Nanobody changes against Rpo4

The surface this nanobody covers is mostly helical, with nonpolar side chains lying among charged and polar ones and a loop along one edge. It belongs to Rpo4, a subunit of DNA-directed RNA polymerase from Candidatus Micrarchaeota, and the sequence here may be just one domain. Every structure and binding outcome below is a prediction, with no affinity measurement behind it.

Target: MIDKAVRSNRPATLAEVAEILEKRKEEGELGFEQQTTLAYATKYAKLSKKKAAELMEELQKKDKIKPAVAAKIADILPKNSDQIRLIFANERYSLSSAEIEEVLKIVEKYRK

Starting nanobody: EVQLVESGGGLVQAGGSLRLSCVASGIDYGLYFMAWYRQPPGNERDWVATILNVFTPYADSVKGRFTVSRDNAKNTLYLQMNSLEPEDTATYYCWDNLRRIWGQGTLVTVSS

Predicted structure:
């Protein structure tokens, strides 16, 4: 069965990708290319799938935070305003200093 | 339907540079979980680099010489290849990991 994230063609976090591929591995359907992806997704994911999804949901309550950016934030877990500014460097819009601090407060709830 | 089309291959002398492109169609949220692979003549397909959202691991044989970038507005993934060696001669493929889709490939020939 194709996972919902793949069917919806929407951004995924590293944790979600790792879970999808781990399920395929358990079913004996993981090719060499996907084994490489699983190894690195597992290595780089900082949150469980559940916590990453919760963080993305909370972040997307803000109008300026689109799904792709929310996934970046969940994968990076920015520690300070400079890291958030880097995440937004190539976006066509920016966050105010107040908006950045709100994002950091949200992210800090998930760091623990 | 998602399709991947590589381009930019050709003949280049050792020490030269080449930039490959992979244009994706039918993708709504950009190129988040992609990879570059290559197949040398008469050999199996080798891993080159993987794109995991904001992280990009490279094979040791190309680290420092090859750089992946993407332009999500154009749905295009790039492979910048510098300091090319005859051993880099191969057909280069982009791969969409979650959708399990290969492009058609683009041939790179590096002459000594």
């Amino acid at each position: 069965m194709i996972d919902k994230a793949v069917r919806s063609n929407r951004p995924a976090t590293l944790a979600e990708v790792a879970e999808i591929l781990e399920k395929r591995k358990e079913e004996g359907e993981l090719g060499f290319e996907q084994q490489t992806t699983l190894a690195y997704a597992t290595k780089y994911a900082k949150l469980s799938k559940k916590k990453a999804a919760e963080l993305m949901e909370e972040l997307q309550k803000k109008d300026k935070i689109k799904p792709a950016v929310a996934a970046k934030i969940a994968d990076i877990l920015p520690k300070n305003s400079d890291q958030i500014r880097l995440i937004f460097a190539n976006e066509r819009y920016s966050l105010s200093s107040a908006e950045i601090e709100e994002v950091l407060k949200i992210v800090e709830k998930y760091r623990k | 339907e998602v399709q991947l089309v590589e381009s930019g291959g050709g003949l280049v002398q050792a020490g030269g540079s080449l930039r490959l492109s992979c244009v994706a169609s039918g993708i709504d949220y950009g190129l988040y979980f992609m990879a570059w692979y290559r197949q040398p003549p008469g050999n199996e397909r080798d891993w080159v680099a993987t794109i995991l959202n904001v992280f990009t691991p490279y094979a040791d044989s190309v680290k420092g010489r090859f750089t992946v970038s993407r332009d999500n507005a154009k749905n295009t993934l790039y492979l910048q290849m510098n300091s090319l060696e005859p051993e880099d001669t191969a057909t280069y493929y982009c791969w969409d990991n979650l959708r399990r889709i290969w492009g058609q490939g683009t041939l790179v020939t590096v002459s000594s």

Numbering runs sequentially along each chain, without an antibody scheme. Each step changes binder residues in the baseline, the best design so far.

Step 1 makes T50S and R99D. In CDR2, T50 only grazes target T36 and T37, while R99 in CDR3 hydrogen-bonds to target N9. Predicted affinity is lower, and the baseline stays. No reliable pose emerges. The shorter, oppositely charged aspartate may fail to reach N9, though the serine could also contribute.

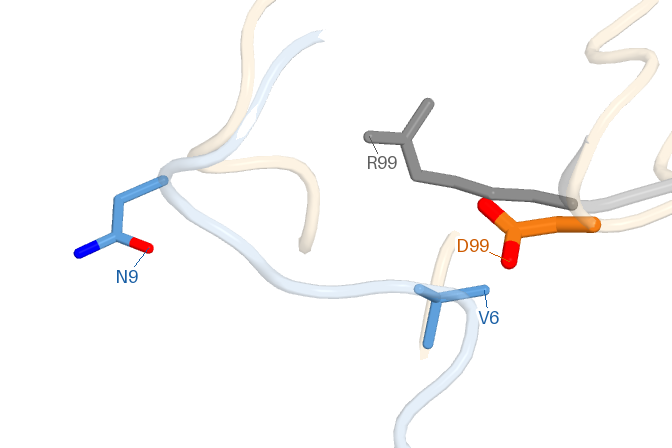
R99D near target V6 and N9, with the old side chain gray, the new one orange and target residues blue. Here and below, any dashes link polar atoms that lie close in one sampled model; the text follows the consensus of the predictions, so the two can differ.

Step 2 combines Y32F, L98F and R99D. Y32 in CDR1 rests on target P11 and A68, L98 on target V6 and V17, and R99 bonds to target N9. Computed binding goes down, so none is kept. The pose is again uncertain. R99D is common to both losses, which makes it a suspect without isolating it.

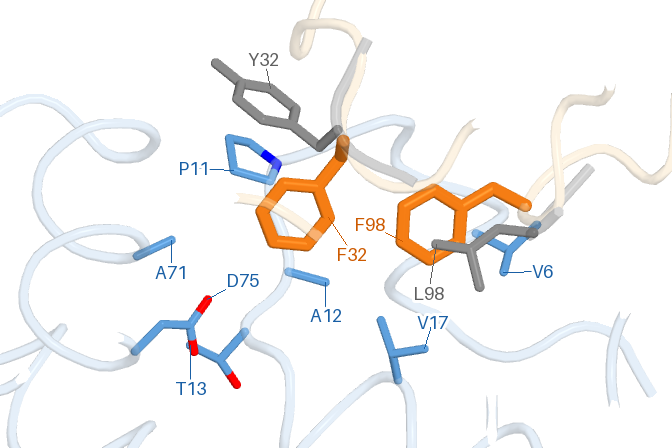
L98F and Y32F overlaid on the baseline pose, near target V6, P11, V17 and D75.

Step 3 tries Y29N, F33Y and P57L. In CDR1, Y29 touches target N9 and F33 touches target A12 and V17; in CDR2, P57 lies against target Y40 and Y44. The result is a predicted gain, and all three enter the baseline.

The pose shifts. N29 meets target A68, and L57 packs against target T37 and Y40. Y33 contacts target V17, L21, E33 and T37, hydrogen-bonding to the last two. Binder Y32 leaves target P11 for A12 and T13 and bonds to the L14 backbone. Tyrosine plausibly suits position 33 because its ring covers nonpolar surface while its hydroxyl finds polar partners, but the three changes share the credit.

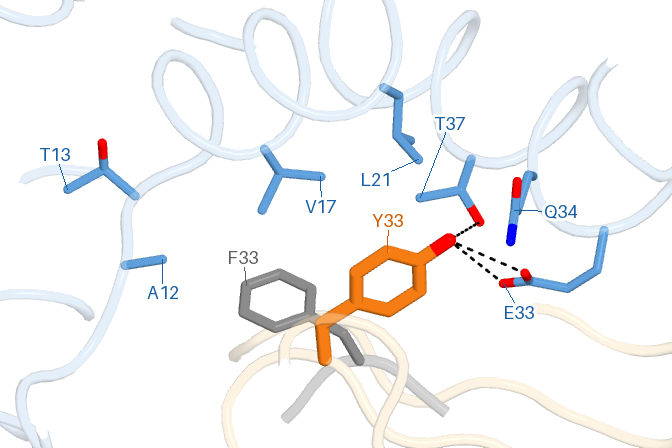
F33Y among target V17, L21, E33 and T37.

Step 4 introduces Y32R and F55L. Y32 now sits against target A12, T13, V17 and A71, with hydrogen bonds to D75 and the L14 backbone. F55 in CDR2 contacts target L14 and Y40. Predicted affinity is far lower, and both are dropped. With no dependable pose, the cause is a guess: a long cation may fit poorly at 32, or leucine may cover less of the target than the ring does.

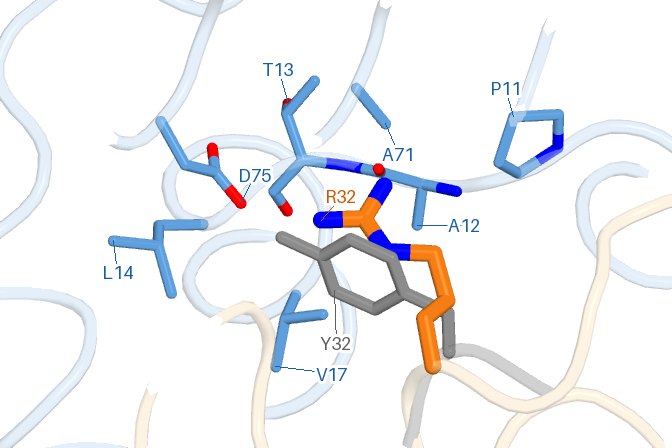
Y32R overlaid on the baseline pose, near target A12, L14, V17 and D75.

Step 5 brings D28S, Y32K and Y33W. D28 touches target N9, Y32 reaches between target A12 and D75, and Y33 bonds to target E33 and T37. A large predicted loss leaves the baseline unchanged. The variant has no settled placement. Tryptophan is bulkier and lacks the hydroxyl, and lysine again puts a charge at 32; either could matter.

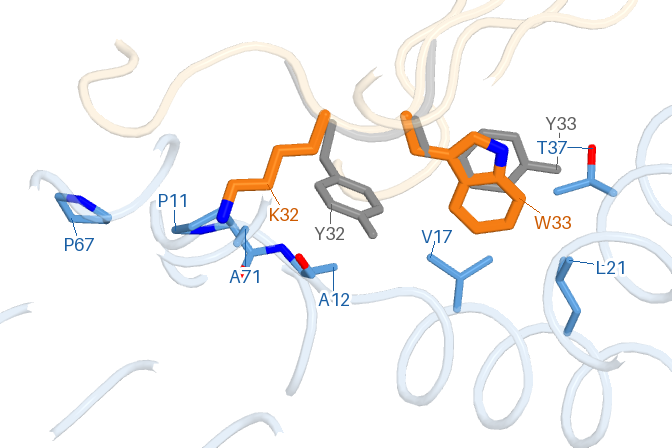
Y33W and Y32K overlaid on the baseline pose, near target A12, V17, L21 and T37.

Step 6 pairs N29F with Y33L. N29 contacts target A68, and Y33 spans target V17, L21, E33 and T37. Computed binding falls sharply, and the pair is discarded. No trustworthy pose results. Leucine cannot supply the tyrosine's hydrogen bonds, a likely cost, although the added ring at 29 may hurt too.

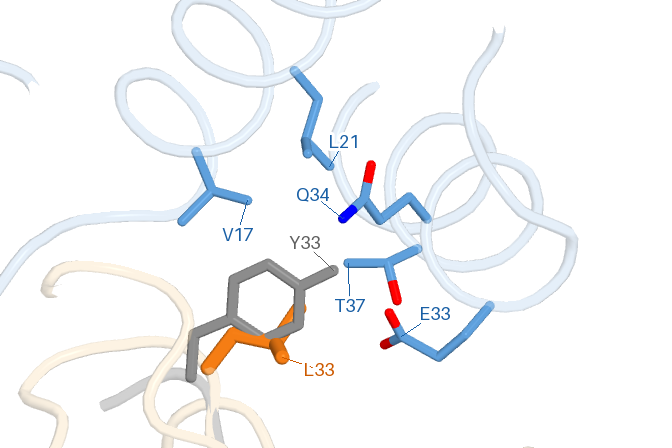
Y33L overlaid on the baseline pose, near target V17, L21, E33 and T37.

Step 7 makes Y33N, L57V and N97Y. Y33 bonds to target E33 and T37, L57 leans on target T37 and Y40, and N97 in CDR3 bonds to target R24 and touches Q34. Predicted affinity is much lower, so the baseline holds. The pose is unresolved. Asparagine is polar but probably too short to replace Y33, and the other changes disturb contacts of their own.

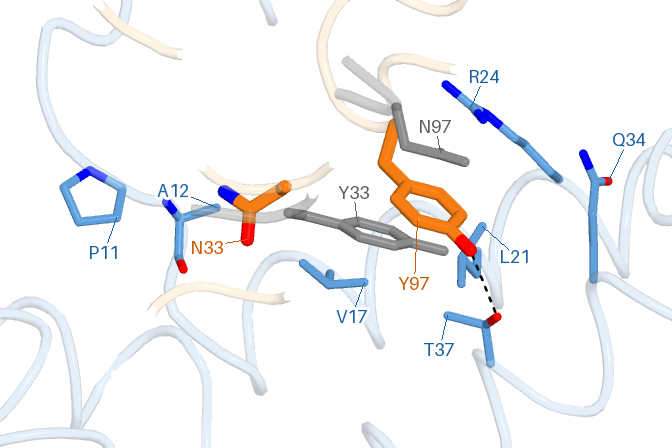
N97Y and Y33N near target V17, L21, R24, Q34 and T37.

Step 8 tries Y32P, L52Y and F55L. All three old residues contact target L14: Y32 through a backbone hydrogen bond, L52 while also touching V17 and T37, and F55 alongside Y40. The predicted loss is large, and nothing carries forward. No convincing complex forms in the model. Proline may distort CDR1, and tyrosine may crowd the space that L52 fills.

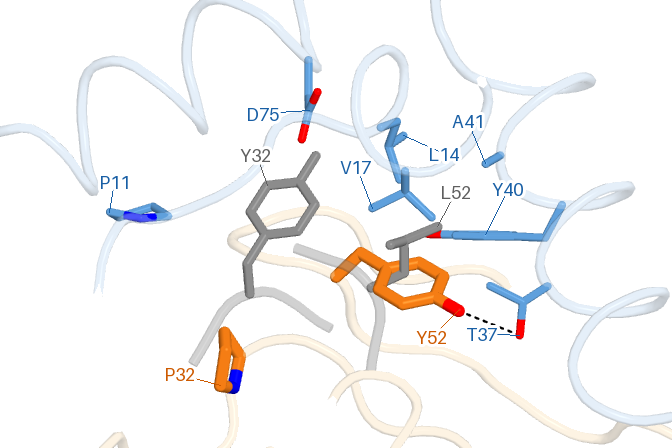
L52Y and Y32P near target L14, V17, T37 and D75.

Step 9 combines Y33G and L98A. Y33 covers target V17 and L21 beside its polar partners. L98 contacts target V6 and I20, and its backbone bonds to R24. Computed binding goes far down, and both are set aside. The placement is uncertain, but trimming two large side chains presumably leaves nonpolar surface uncovered.

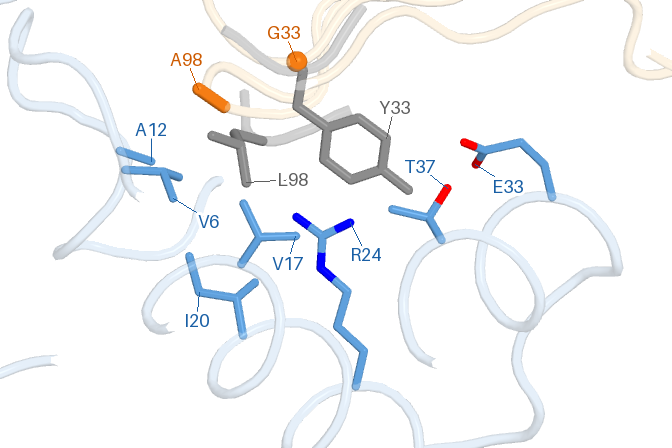
L98A and Y33G overlaid on the baseline pose, near target V6, V17, I20 and E33.

Step 10 introduces Y33N, N53Y and F55L. Y33 bonds to target E33 and T37, and F55 rests on target L14 and Y40. N53 in CDR2 touches target K72 and bonds to D75 and the A71 backbone. Predicted affinity drops steeply, leaving the baseline in place. Without a reliable pose, blame cannot be divided, though a ring at 53 seems unlikely to reproduce the small amide's bonds.

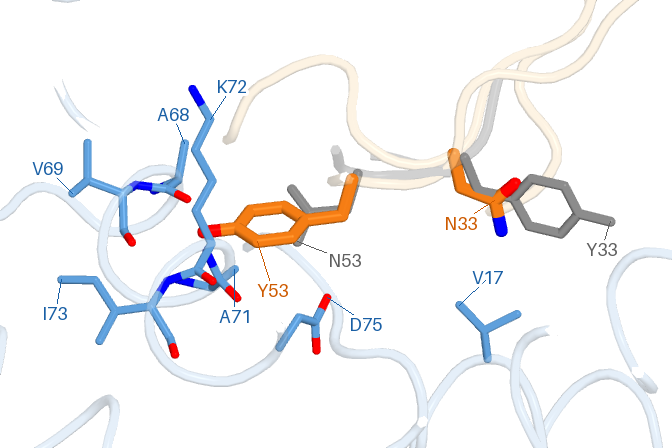
Y33N and N53Y overlaid on the baseline pose, near target V17, A71, K72 and D75.

Step 11 makes I27T, D28Y and N53L. I27 has no consistent target contact, D28 touches target N9, and N53 bonds to target D75 and the A71 backbone. This is a large predicted loss, and none is retained. The pose is not well defined. Leucine is close to asparagine in size but has no hydrogen-bonding side chain, which may explain part of it.

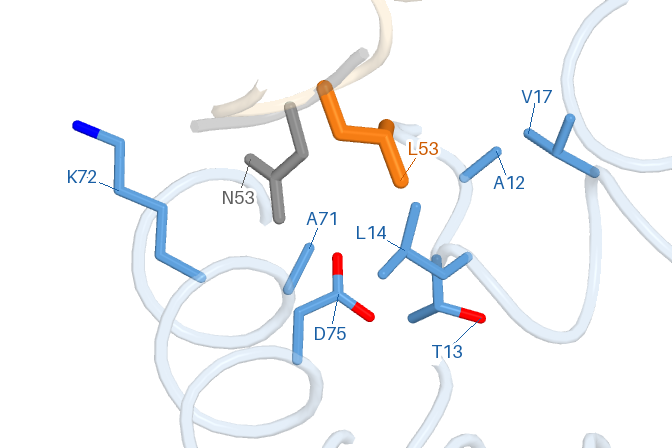
N53L near target A71, K72 and D75.

Step 12 brings N29S, Y32F and R99E. N29 touches target A68, Y32 bonds to target D75 and the L14 backbone, and R99 only brushes target I2, V6, S8 and N9. Computed binding goes down a long way, so the baseline stands.

F32 contacts target P11, A68 and A71 without hydrogen bonds, while S29 and E99 merely skim target N9 and R7 respectively. The unchanged L98 loses target V6, I20 and R24. The loss may therefore reflect both missing polar contacts at 32 and a loosened CDR3.

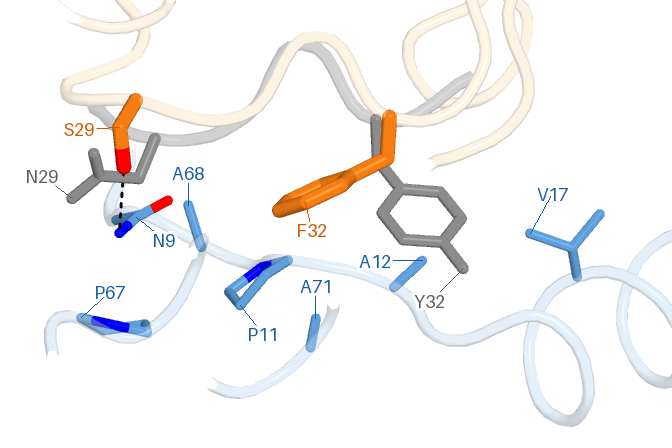
Y32F and N29S near target N9, P11, A68 and A71.

Step 13 tries Y33N, T50H and L98I. Y33 and T50 both hydrogen-bond to target E33, while L98 lies on target V6 and I20. Predicted affinity is far lower, and the changes are dropped. The model finds no firm pose. Replacing both of these partners of the glutamate at once is a plausible cause.

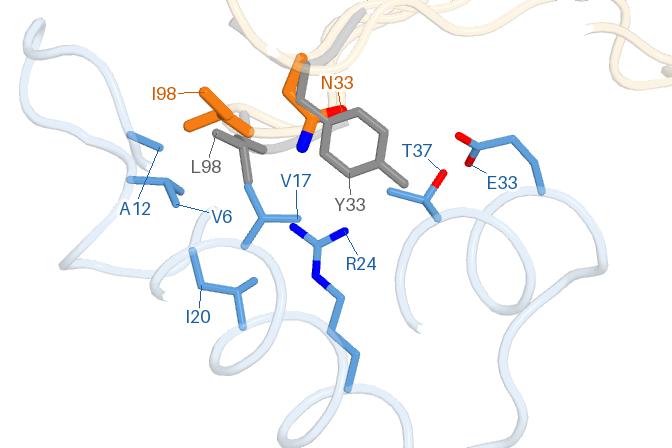
Y33N and L98I overlaid on the baseline pose, near target V6, I20, E33 and T37.

Step 14 pairs Y33F with L52I. Y33 bonds to target E33 and T37, and L52 contacts target L14, V17 and T37. The outcome is a predicted loss, and the baseline is kept.

I52 retains the leucine's partners. F33 still packs against target V17, L21 and T37 but loses both hydrogen bonds. Binder Y32 also lets go of target T13, V17 and the L14 backbone, while F55 gains target D75. This suggests that the hydroxyl at 33 matters, although L52I may share responsibility.

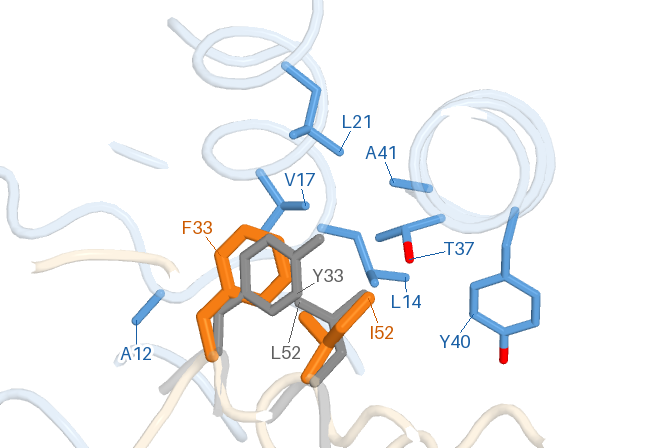
Y33F and L52I near target L14, V17, L21 and T37.

Step 15 makes Y32N and V54I. Y32 contacts target A12, T13, V17 and A71 and bonds to D75 and the L14 backbone; V54 in CDR2 touches target K72 and I76. Computed binding goes up, and both changes join the baseline.

N32 sits on target P11 and A12 and bonds to the A12 backbone, as N53 now does too. I54 packs against target L14, D75 and I76. F55 gains target A41 and L57 gains T36, while L52 loses T37. The tyrosine at 32 is thus replaceable. A compact amide may suit the loop's exposed backbone, and isoleucine adds nonpolar bulk beside L14, but neither is tested alone.

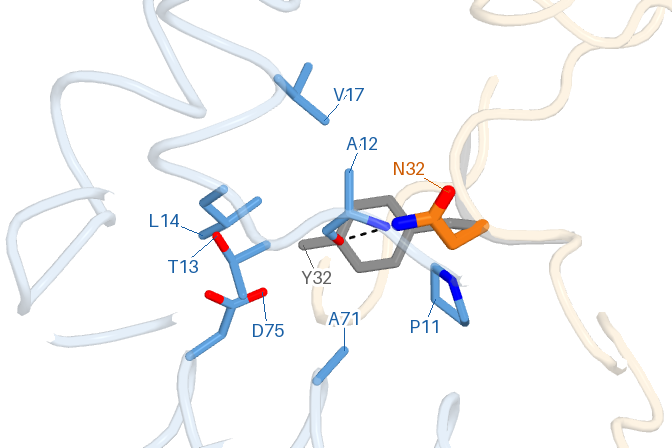
Y32N near target P11, A12, L14 and D75.

Step 16 combines I54F, L57G and R100M. I54 contacts target L14, D75 and I76, L57 contacts target T36, T37 and Y40, and R100 sits near the like-charged target R24. The predicted loss is large, and the baseline remains.

The binder adopts a different pose, with F54 on target E33, M100 on target I76 and Q83, and G57 making no lasting contact. Any relief of charge repulsion is apparently outweighed by disrupted CDR2 packing.

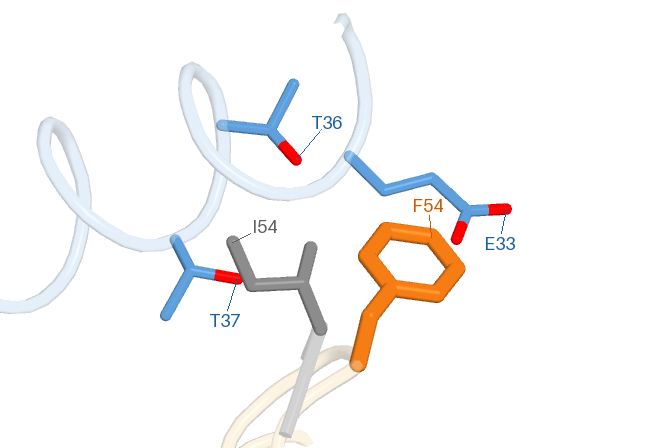
I54F near target E33, T36 and T37, with the old binder overlaid on the new pose.

The best design comes from step 15 and carries Y29N, Y32N, F33Y, V54I and P57L. Its predicted affinity is far higher than the start's, and its modelled interface is confident.

Final nanobody: EVQLVESGGGLVQAGGSLRLSCVASGIDNGLNYMAWYRQPPGNERDWVATILNIFTLYADSVKGRFTVSRDNAKNTLYLQMNSLEPEDTATYYCWDNLRRIWGQGTLVTVSS

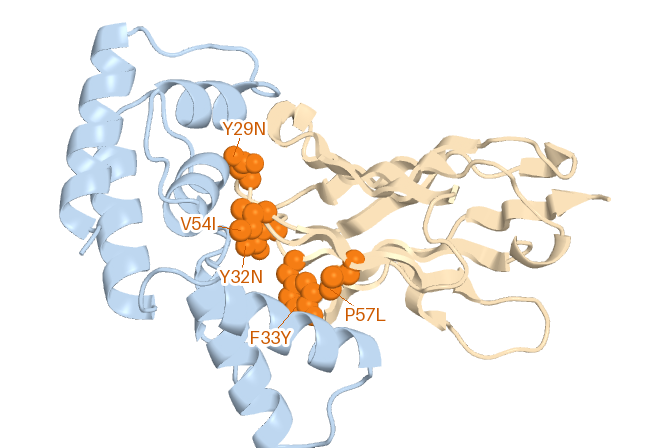
The final complex, with the target pale blue, the binder pale orange and side chains that differ from the start as orange spheres.

The predictions favor tyrosine at binder position 33, with its ring on target V17 and L21 and its hydroxyl toward E33 and T37, supported by T50. Nonpolar L52, I54, F55 and L57 cover the stretch around target L14, I76 and Y40. Small amides suit the polar edges: N32 and N53 at the target A12 backbone, N53 at D75, and N97 at R24 and Q34, with L98 alongside on target I20.

The predictions disfavor variants that replace Y33 or N53, shrink F55 or L57, put a cation, proline or phenylalanine at 32, or place an acid at 99. Because the changes come in groups, these warnings apply most firmly to the combinations tried.